The target was a bacterial DUF3658 domain-containing protein.

Target sequence: MVDAVVEQVDRFILGFANAHWQKVAMVIAVAMTSRDLEFPDDVDDAELVASRVVALIEGGLLECRGDPAEWRHSEVRLVAG

Starting nanobody, numbered sequentially along its chain: QVQLVESGGGSVQAGGSLRLSCAASGSLSDYDVLGWFRQAPGKEREGVAALASDGSQTYYANSVKGRFTVSLDNAKNTVYLQMNSLKPEDTALYYCAAWLFTSGRGGPGSVKIYWGQGTQVTVSA

Backbone model:
């Protein structure tokens, strides 16, 4: 189960995202408190979610406006087809 | 630091409506995300609805989408949860929460969550 939580977080983010711009802070807040995700005790939930948002942008699955490291001041959406 | 006090809970029959209020001791616009959670006996706390504090974005759990509406009244520093078409499965202790992202950039300890004490909602068949 080495990357099971990463896979679950990625699926959550992609299922939450849509074609509208959504605040990174909102993605993090909802993911941290979702019953569908289990976070390891030794991991900061917010940082894990934020790292996966960045990874999905780098992988071309999310678009970003603003600096995604600035959680309060950046937005993401699904890459259009 | 904000103190959150929920009210408006009670008992209703299935199909009924309730409006929950969450009064804040300070300005909710200083926080980033506001939300409602619930916890039924013997179950984990689950997110019900969330709102960006500037009103630009809302989120609803699938189980309540179309039935529940979250809103913010900045003048009263109050978050509302309008619950319509209530079902017995909605029975739970309902909590208000506020997220503060303590820096403009992420990092360990960069998120704080402030919780209210909860208000009970009971829906009988």

Every structure and every effect on binding described here was predicted by computation, and none was measured.

The first mutant carried Ala50Lys+Leu51Val in the binder's CDR2. In the starting design, which served as the parent, Ala50 rested against target Met26, while Leu51 only grazed it. Given these edits, predicted binding stayed level. Lys50 reached target Ala29 and Val30 and formed a hydrogen bond with Thr33, while Val51 remained marginal. There seemed to be room for a long side chain at position 50, but the new contacts brought no net benefit, and the parent was kept.

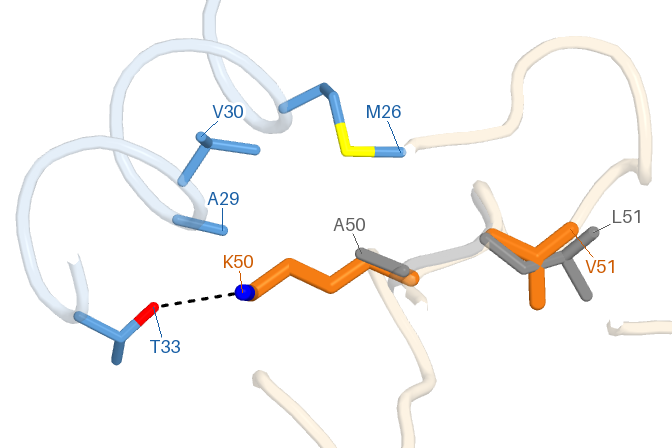
Ala50Lys+Leu51Val is shown with target Met26, Ala29, Val30 and Thr33, with old side chains in gray, new ones in orange and target residues in blue. Throughout, dashed lines are the polar contacts of just the one model drawn; the text follows the consensus of the predictions, so the two can differ.

Asp54Trp replaced a CDR2 aspartate that formed a salt bridge with target Lys23. This mutant underperformed the parent in modelled binding and was set aside. The tryptophan lay against target Lys23 and Arg72 but had no charge to offer either. Contact with a large ring probably could not repay the loss of the ion pair.

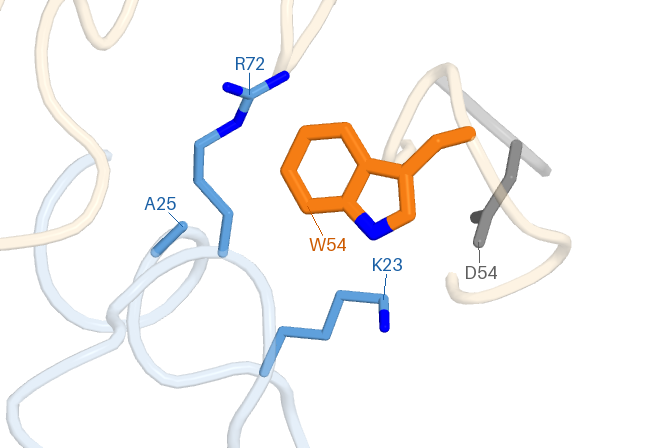
Asp54Trp is shown with target Lys23, Ala25 and Arg72.

Pro108Lys changed a CDR3 proline that only brushed target Asp44 and Glu47. The edit was predicted to be neutral for binding and was not adopted. A lysine near two acids might be expected to pair with one, but Lys108 stayed just as peripheral. Elsewhere, binder Arg105 lost its salt bridge with target Asp67 at no evident cost.

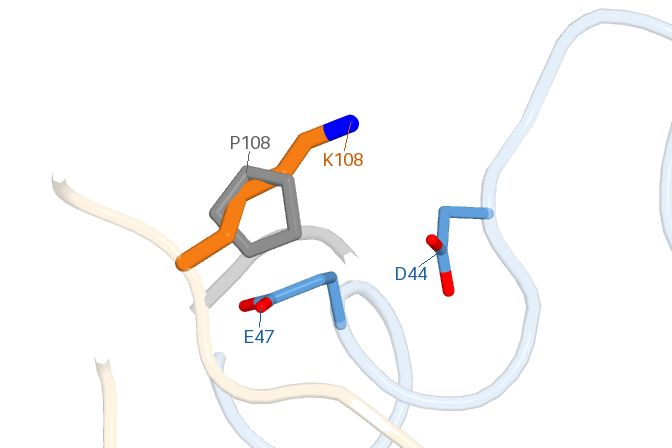
Pro108Lys is shown near target Asp44 and Glu47, with the old binder laid onto the new pose.

Gln57Tyr altered a CDR2 glutamine that lay against target Gln22 and Met26 and hydrogen-bonded to the backbone of Lys23. Once it was introduced, the nanobody became a weaker binder in the prediction, so the parent stood. Tyrosine added contact with target Phe16 but lost the hydrogen bond, and binder Ala52 and Val111 came away from target Lys23 and Met32, respectively. The bulky ring may have shifted how the whole binder sat.

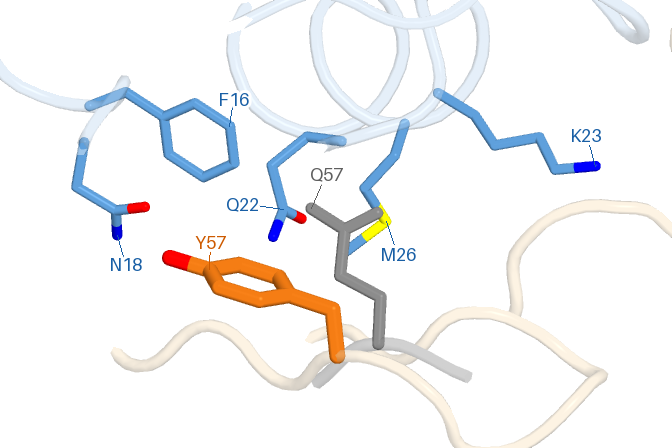
Gln57Tyr is shown with target Phe16, Asn18, Gln22, Lys23 and Met26.

Gln57Ser put a small polar residue in place of the same glutamine. Computed binding held steady, and the parent was retained. Serine kept only the contact with target Gln22, and binder Ala52 again parted from target Lys23. Because serine also gave up the backbone hydrogen bond, that loss alone was unlikely to explain the tyrosine result, leaving bulk as the more plausible cause.

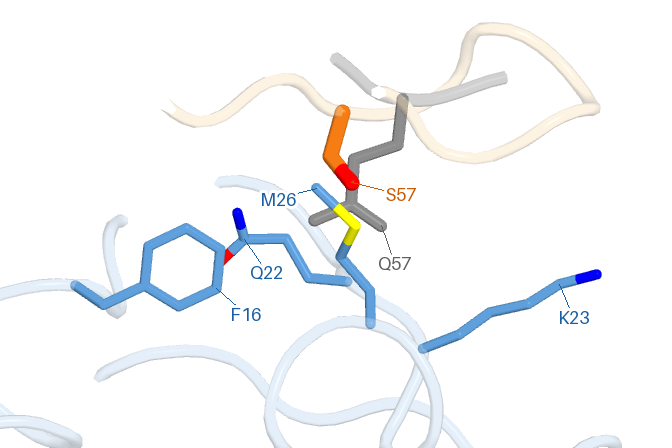
Gln57Ser is shown with target Phe16, Gln22, Lys23 and Met26.

Val33Ser+Phe101Tyr changed two hydrophobic residues. Val33 in CDR1 sat on target Met26 and Ala29, and Phe101 in CDR3 nestled among target Ala25, Ile28, Trp71 and Arg72. This mutant fell far short of the parent in predicted binding and was discarded. It could not be placed reliably on the target, so no new contacts could be read. Both edits brought hydroxyl groups to a largely nonpolar surface, where burying them was probably costly, but their shares of the loss could not be separated.

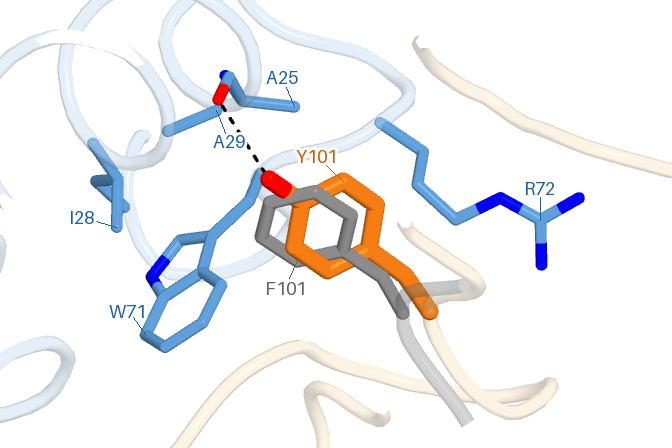
Phe101Tyr is shown with target Ala25, Ile28, Ala29, Trp71 and Arg72.

Asp54Trp+Pro108Arg replaced both the aspartate paired with target Lys23 and the proline at the edge of target Asp44 and Glu47. The combination was predicted to be detrimental to binding and was dropped. Trp54 only skimmed target Lys23 and Arg72, Arg108 found no stable partner, and CDR3 lost contacts with target Glu70 and Glu47. Since Asp54Trp had been unfavorable alone, the missing salt bridge was a likely contributor.

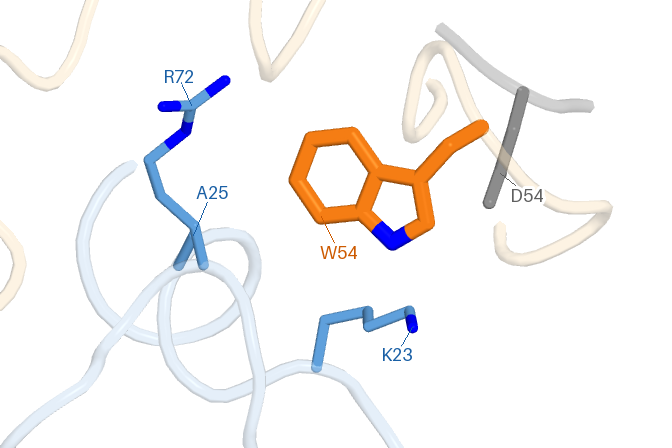
Asp54Trp is shown beside target Lys23, Ala25 and Arg72.

Ala52Val+Gly107Ile enlarged two small residues. Ala52 in CDR2 touched target Lys23, and the backbone of Gly107 in CDR3 hydrogen-bonded to target Glu47. With these edits, the modelled binder became neither tighter nor weaker, and the parent stayed. Val52 added contact with target Met26, whereas Ile107 made no lasting contact. A small gain in packing may have offset the lost hydrogen bond, or neither may have mattered much.

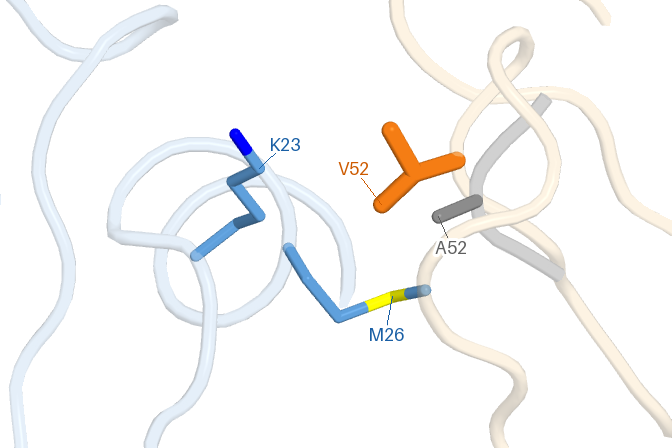
Ala52Val is shown with target Lys23 and Met26.

Tyr59Asp+Gly106Ala changed a CDR2 tyrosine lying on target Phe16 and Val30, along with a CDR3 glycine that shared a backbone hydrogen bond with target Ala69. Predicted binding remained about the same, and neither edit was kept. Asp59 held on to Phe16 alone, and Ala106 lost the hydrogen bond. Meanwhile binder Val33 gained contact with target Ala25, and binder Ala52 with target Met26, which may have compensated.

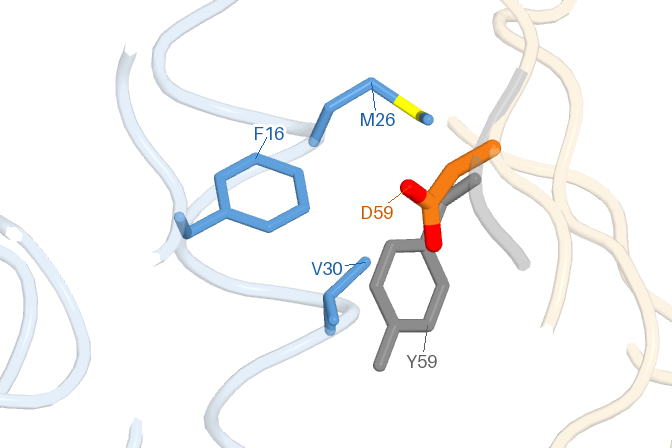
Tyr59Asp is shown with target Phe16, Met26 and Val30.

Ser103Lys lengthened a CDR3 residue that had only glancing contact with target Arg72. The mutant matched the parent in computed binding and did not replace it. Lys103 was equally detached from the arginine, so its positive charge probably stayed in solvent, where it caused little repulsion.

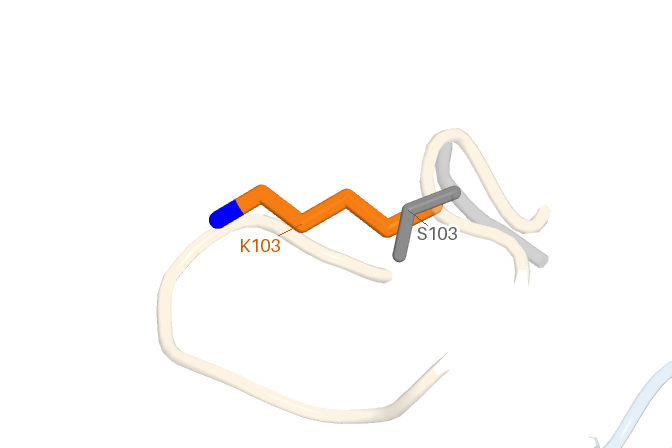
Ser103Lys is shown with no target residue close enough to be drawn.

Val33Ile+Pro108Lys added one carbon to the valine resting on target Met26 and Ala29, and again replaced the proline near target Asp44 and Glu47. The pair was predicted to be beneficial for binding, and this mutant became the parent. Ile33 kept both of the valine's contacts and extended to target Ala25. Lys108 merely grazed target Glu47, while binder Gly107 lost its hydrogen bond to that residue and binder Val111 left target Trp71. Since Pro108Lys alone had been neutral, the gain most likely came from isoleucine covering the nonpolar face of the target helix more fully.

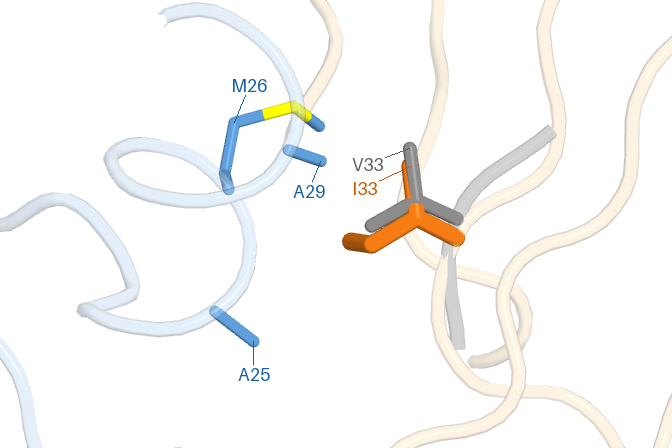
Val33Ile is shown with target Ala25, Met26 and Ala29.

Gln57Glu, made in the new parent, put a charge on the residue that touched target Gln22 and Met26 and bonded to the Lys23 backbone. Once it was introduced, the nanobody was expected to bind neither more tightly nor more weakly, so glutamine stayed. Glutamate reproduced all three contacts, suggesting that the site accepted a similar shape with or without the charge.

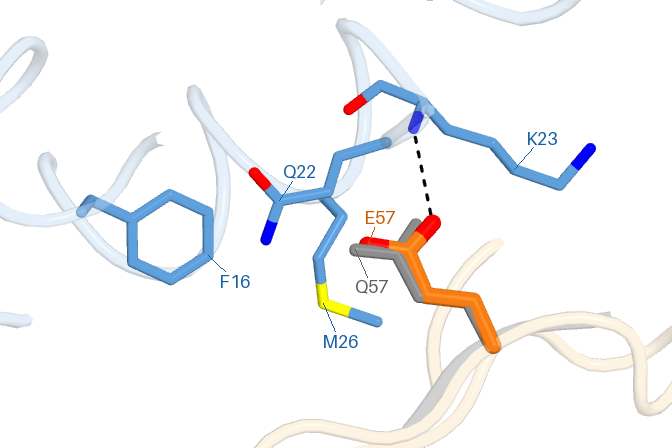
Gln57Glu is shown with target Phe16, Gln22, Lys23 and Met26.

Ala52Asn placed a polar amide where alanine had leaned on target Lys23. Predicted binding dropped, and the edit was rejected. Asn52 made only faint contact with target Lys23 and Met26. Binder Ile33 lost target Ala25, and binder Gln57 left target Met26 while gaining a hydrogen bond to the backbone of target Trp21. Valine had been tolerated here in an earlier double mutant, so asparagine's polarity or shape, more than its size, probably unsettled the neighboring packing.

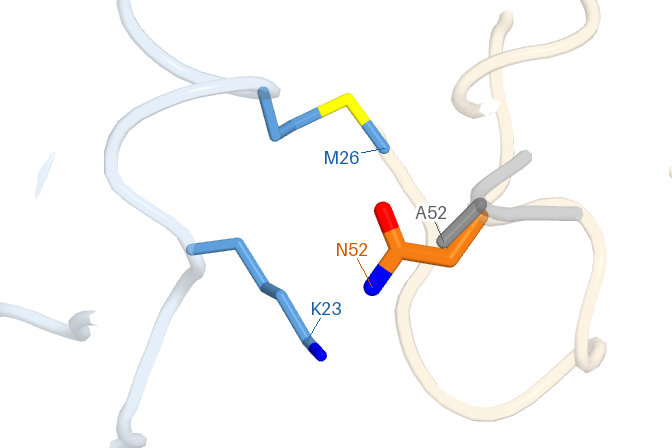
Ala52Asn is shown with target Lys23 and Met26.

Asp54Glu+Gly107Leu lengthened the acid paired with target Lys23 and replaced a glycine that now only skirted target Glu47 and Ala69. This mutant performed on a par with the parent in modelled binding and was not carried forward. Glu54 preserved the salt bridge, and Leu107 hardly met Glu47. Set beside the tryptophan mutants, this suggested that negative charge mattered more than exact length at position 54.

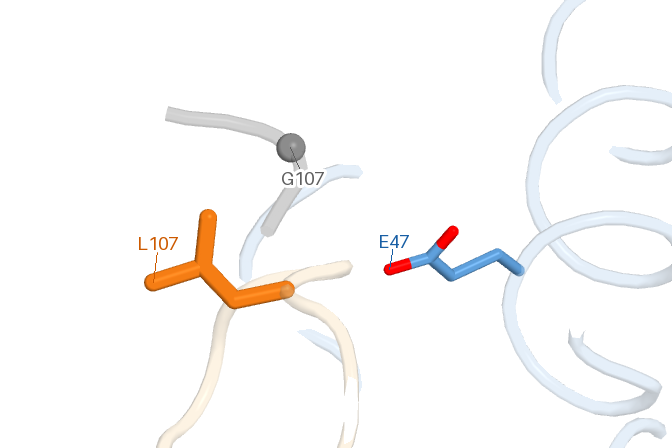
Gly107Leu is shown near target Glu47, with the old binder laid onto the new pose.

Trp99Val shrank a CDR3 tryptophan that, in this parent, rested on target Ala29. The edit was computed to be neutral for binding, and the parent was unchanged. Valine scarcely reached Ala29, while binder Glu44 in the framework gained contact with target Arg35. The large indole ring apparently contributed little net benefit.

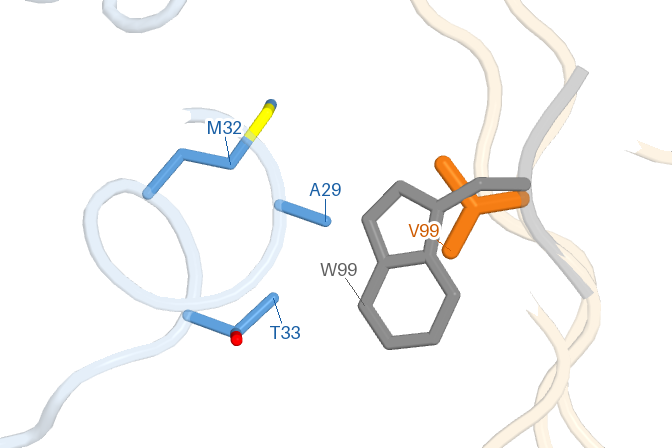
Trp99Val is shown with target Ala29, Met32 and Thr33.

Asp32Leu+Ser56Leu replaced a CDR1 aspartate that formed a salt bridge with target Arg72 and a CDR2 serine on the fringe of target Lys23. With both in place, the binder was predicted to be no tighter and no weaker, so neither was retained. Leu32 lay against target Ala25 and Arg72, Leu56 had no consistent partner, and CDR3 picked up contacts with target Ala29, Met32 and Glu47. These additions may have made up for the lost ion pair.

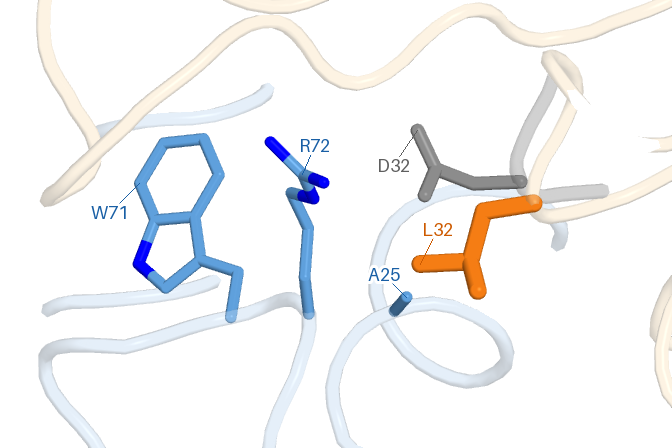
Asp32Leu is shown with target Ala25, Trp71 and Arg72.

Val111Ile enlarged a CDR3 valine that touched target Met32. Given this edit, computed binding fell, and valine was kept. Ile111 reached both target Met32 and Trp71, and the nearby loop gained hydrogen bonds to target Glu47 and Asp44 and a salt bridge with Asp45. The contacts did not explain the decline, a reminder that a busier interface need not be a better one.

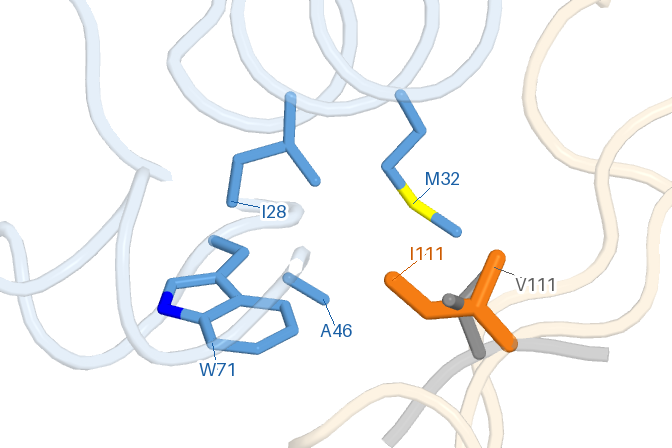
Val111Ile is shown with target Ile28, Met32, Ala46 and Trp71.

Phe101Leu+Arg105Gly trimmed two CDR3 residues. Phe101 was surrounded by target Ala25, Ile28, Ala29, Trp71 and Arg72, while Arg105 only brushed target Ala69 and Glu70. The mutant underperformed the parent in predicted binding and was set aside. Leu101 retained just Ile28 and Trp71, and Gly105 stayed marginal. Poorer filling of the phenylalanine's pocket was a plausible cause, although glycine could also have loosened the loop, and neither edit was tested alone.

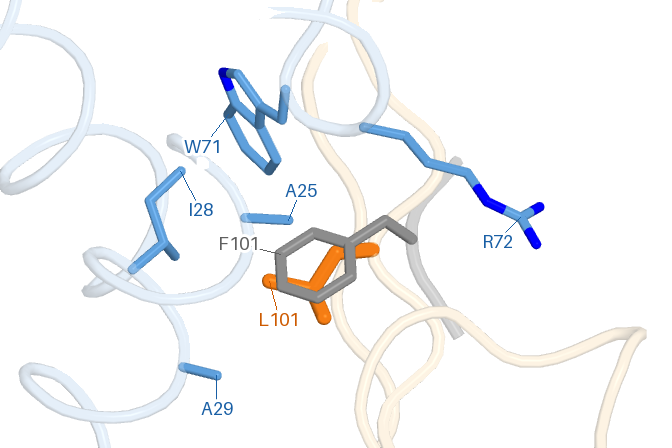
Phe101Leu is shown with target Ala25, Ile28, Ala29, Trp71 and Arg72.

Trp99Phe exchanged the tryptophan on target Ala29 for a smaller aromatic residue. Relative to the parent, the edit was predicted to benefit binding, and it was adopted. Phe99 lay against both target Ala29 and Thr33, recovering a Thr33 contact that tryptophan had made in the starting design. Binder Glu44 also met target Arg35, but it had done so in the neutral valine mutant too. The likelier explanation was fit, with a single ring reaching a surface that valine could not and settling there more easily than indole.

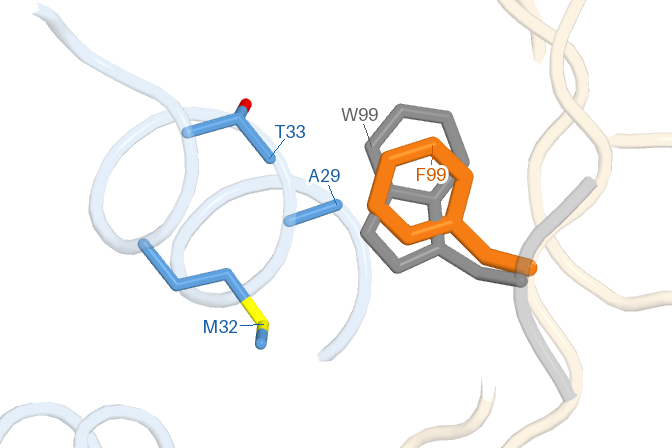
Trp99Phe is shown with target Ala29, Met32 and Thr33.

That mutant was the best design overall. It carried Val33Ile+Trp99Phe+Pro108Lys, its interface was modelled with confidence, and its predicted binding was far better than that of the starting nanobody.

Final sequence: QVQLVESGGGSVQAGGSLRLSCAASGSLSDYDILGWFRQAPGKEREGVAALASDGSQTYYANSVKGRFTVSLDNAKNTVYLQMNSLKPEDTALYYCAAFLFTSGRGGKGSVKIYWGQGTQVTVSA

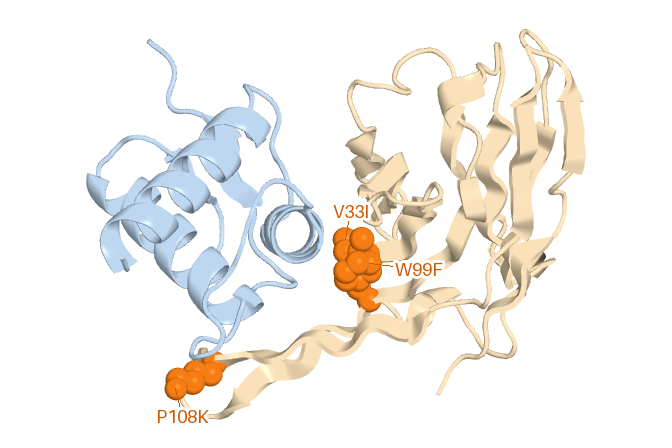
The whole final complex is shown with the target in pale blue, the binder in pale orange and the side chains that differ from the start as orange spheres.

Taken together, the predictions favored closely fitted hydrophobic side chains against the target helix that ran through Ala25, Met26, Ile28, Ala29 and Thr33. On the binder, this meant isoleucine at position 33, phenylalanine at 99, and phenylalanine at 101, whose ring also reached target Trp71 and Arg72. Valine was preferred to isoleucine at binder position 111, beside target Met32.

Around that core, the predictions favored an acid at binder position 54 to pair with target Lys23, a small nonpolar residue at 52, and a polar residue of modest size at 57. The final binder also kept salt bridges from Asp32 to target Arg72 and from framework Glu46 to target Arg35, although the first appeared replaceable and the second was never tested. Binder positions 103, 107 and 108 accepted quite different side chains with little sign of gain.

The changes to avoid, by these predictions, were bulky aromatics at binder positions 54 and 57, asparagine at 52, and the paired edits that made 33 and 101 more polar or trimmed 101 and 105. In the models, this target rewarded side chains of fitting size and chemistry more reliably than it rewarded added bulk or extra contacts.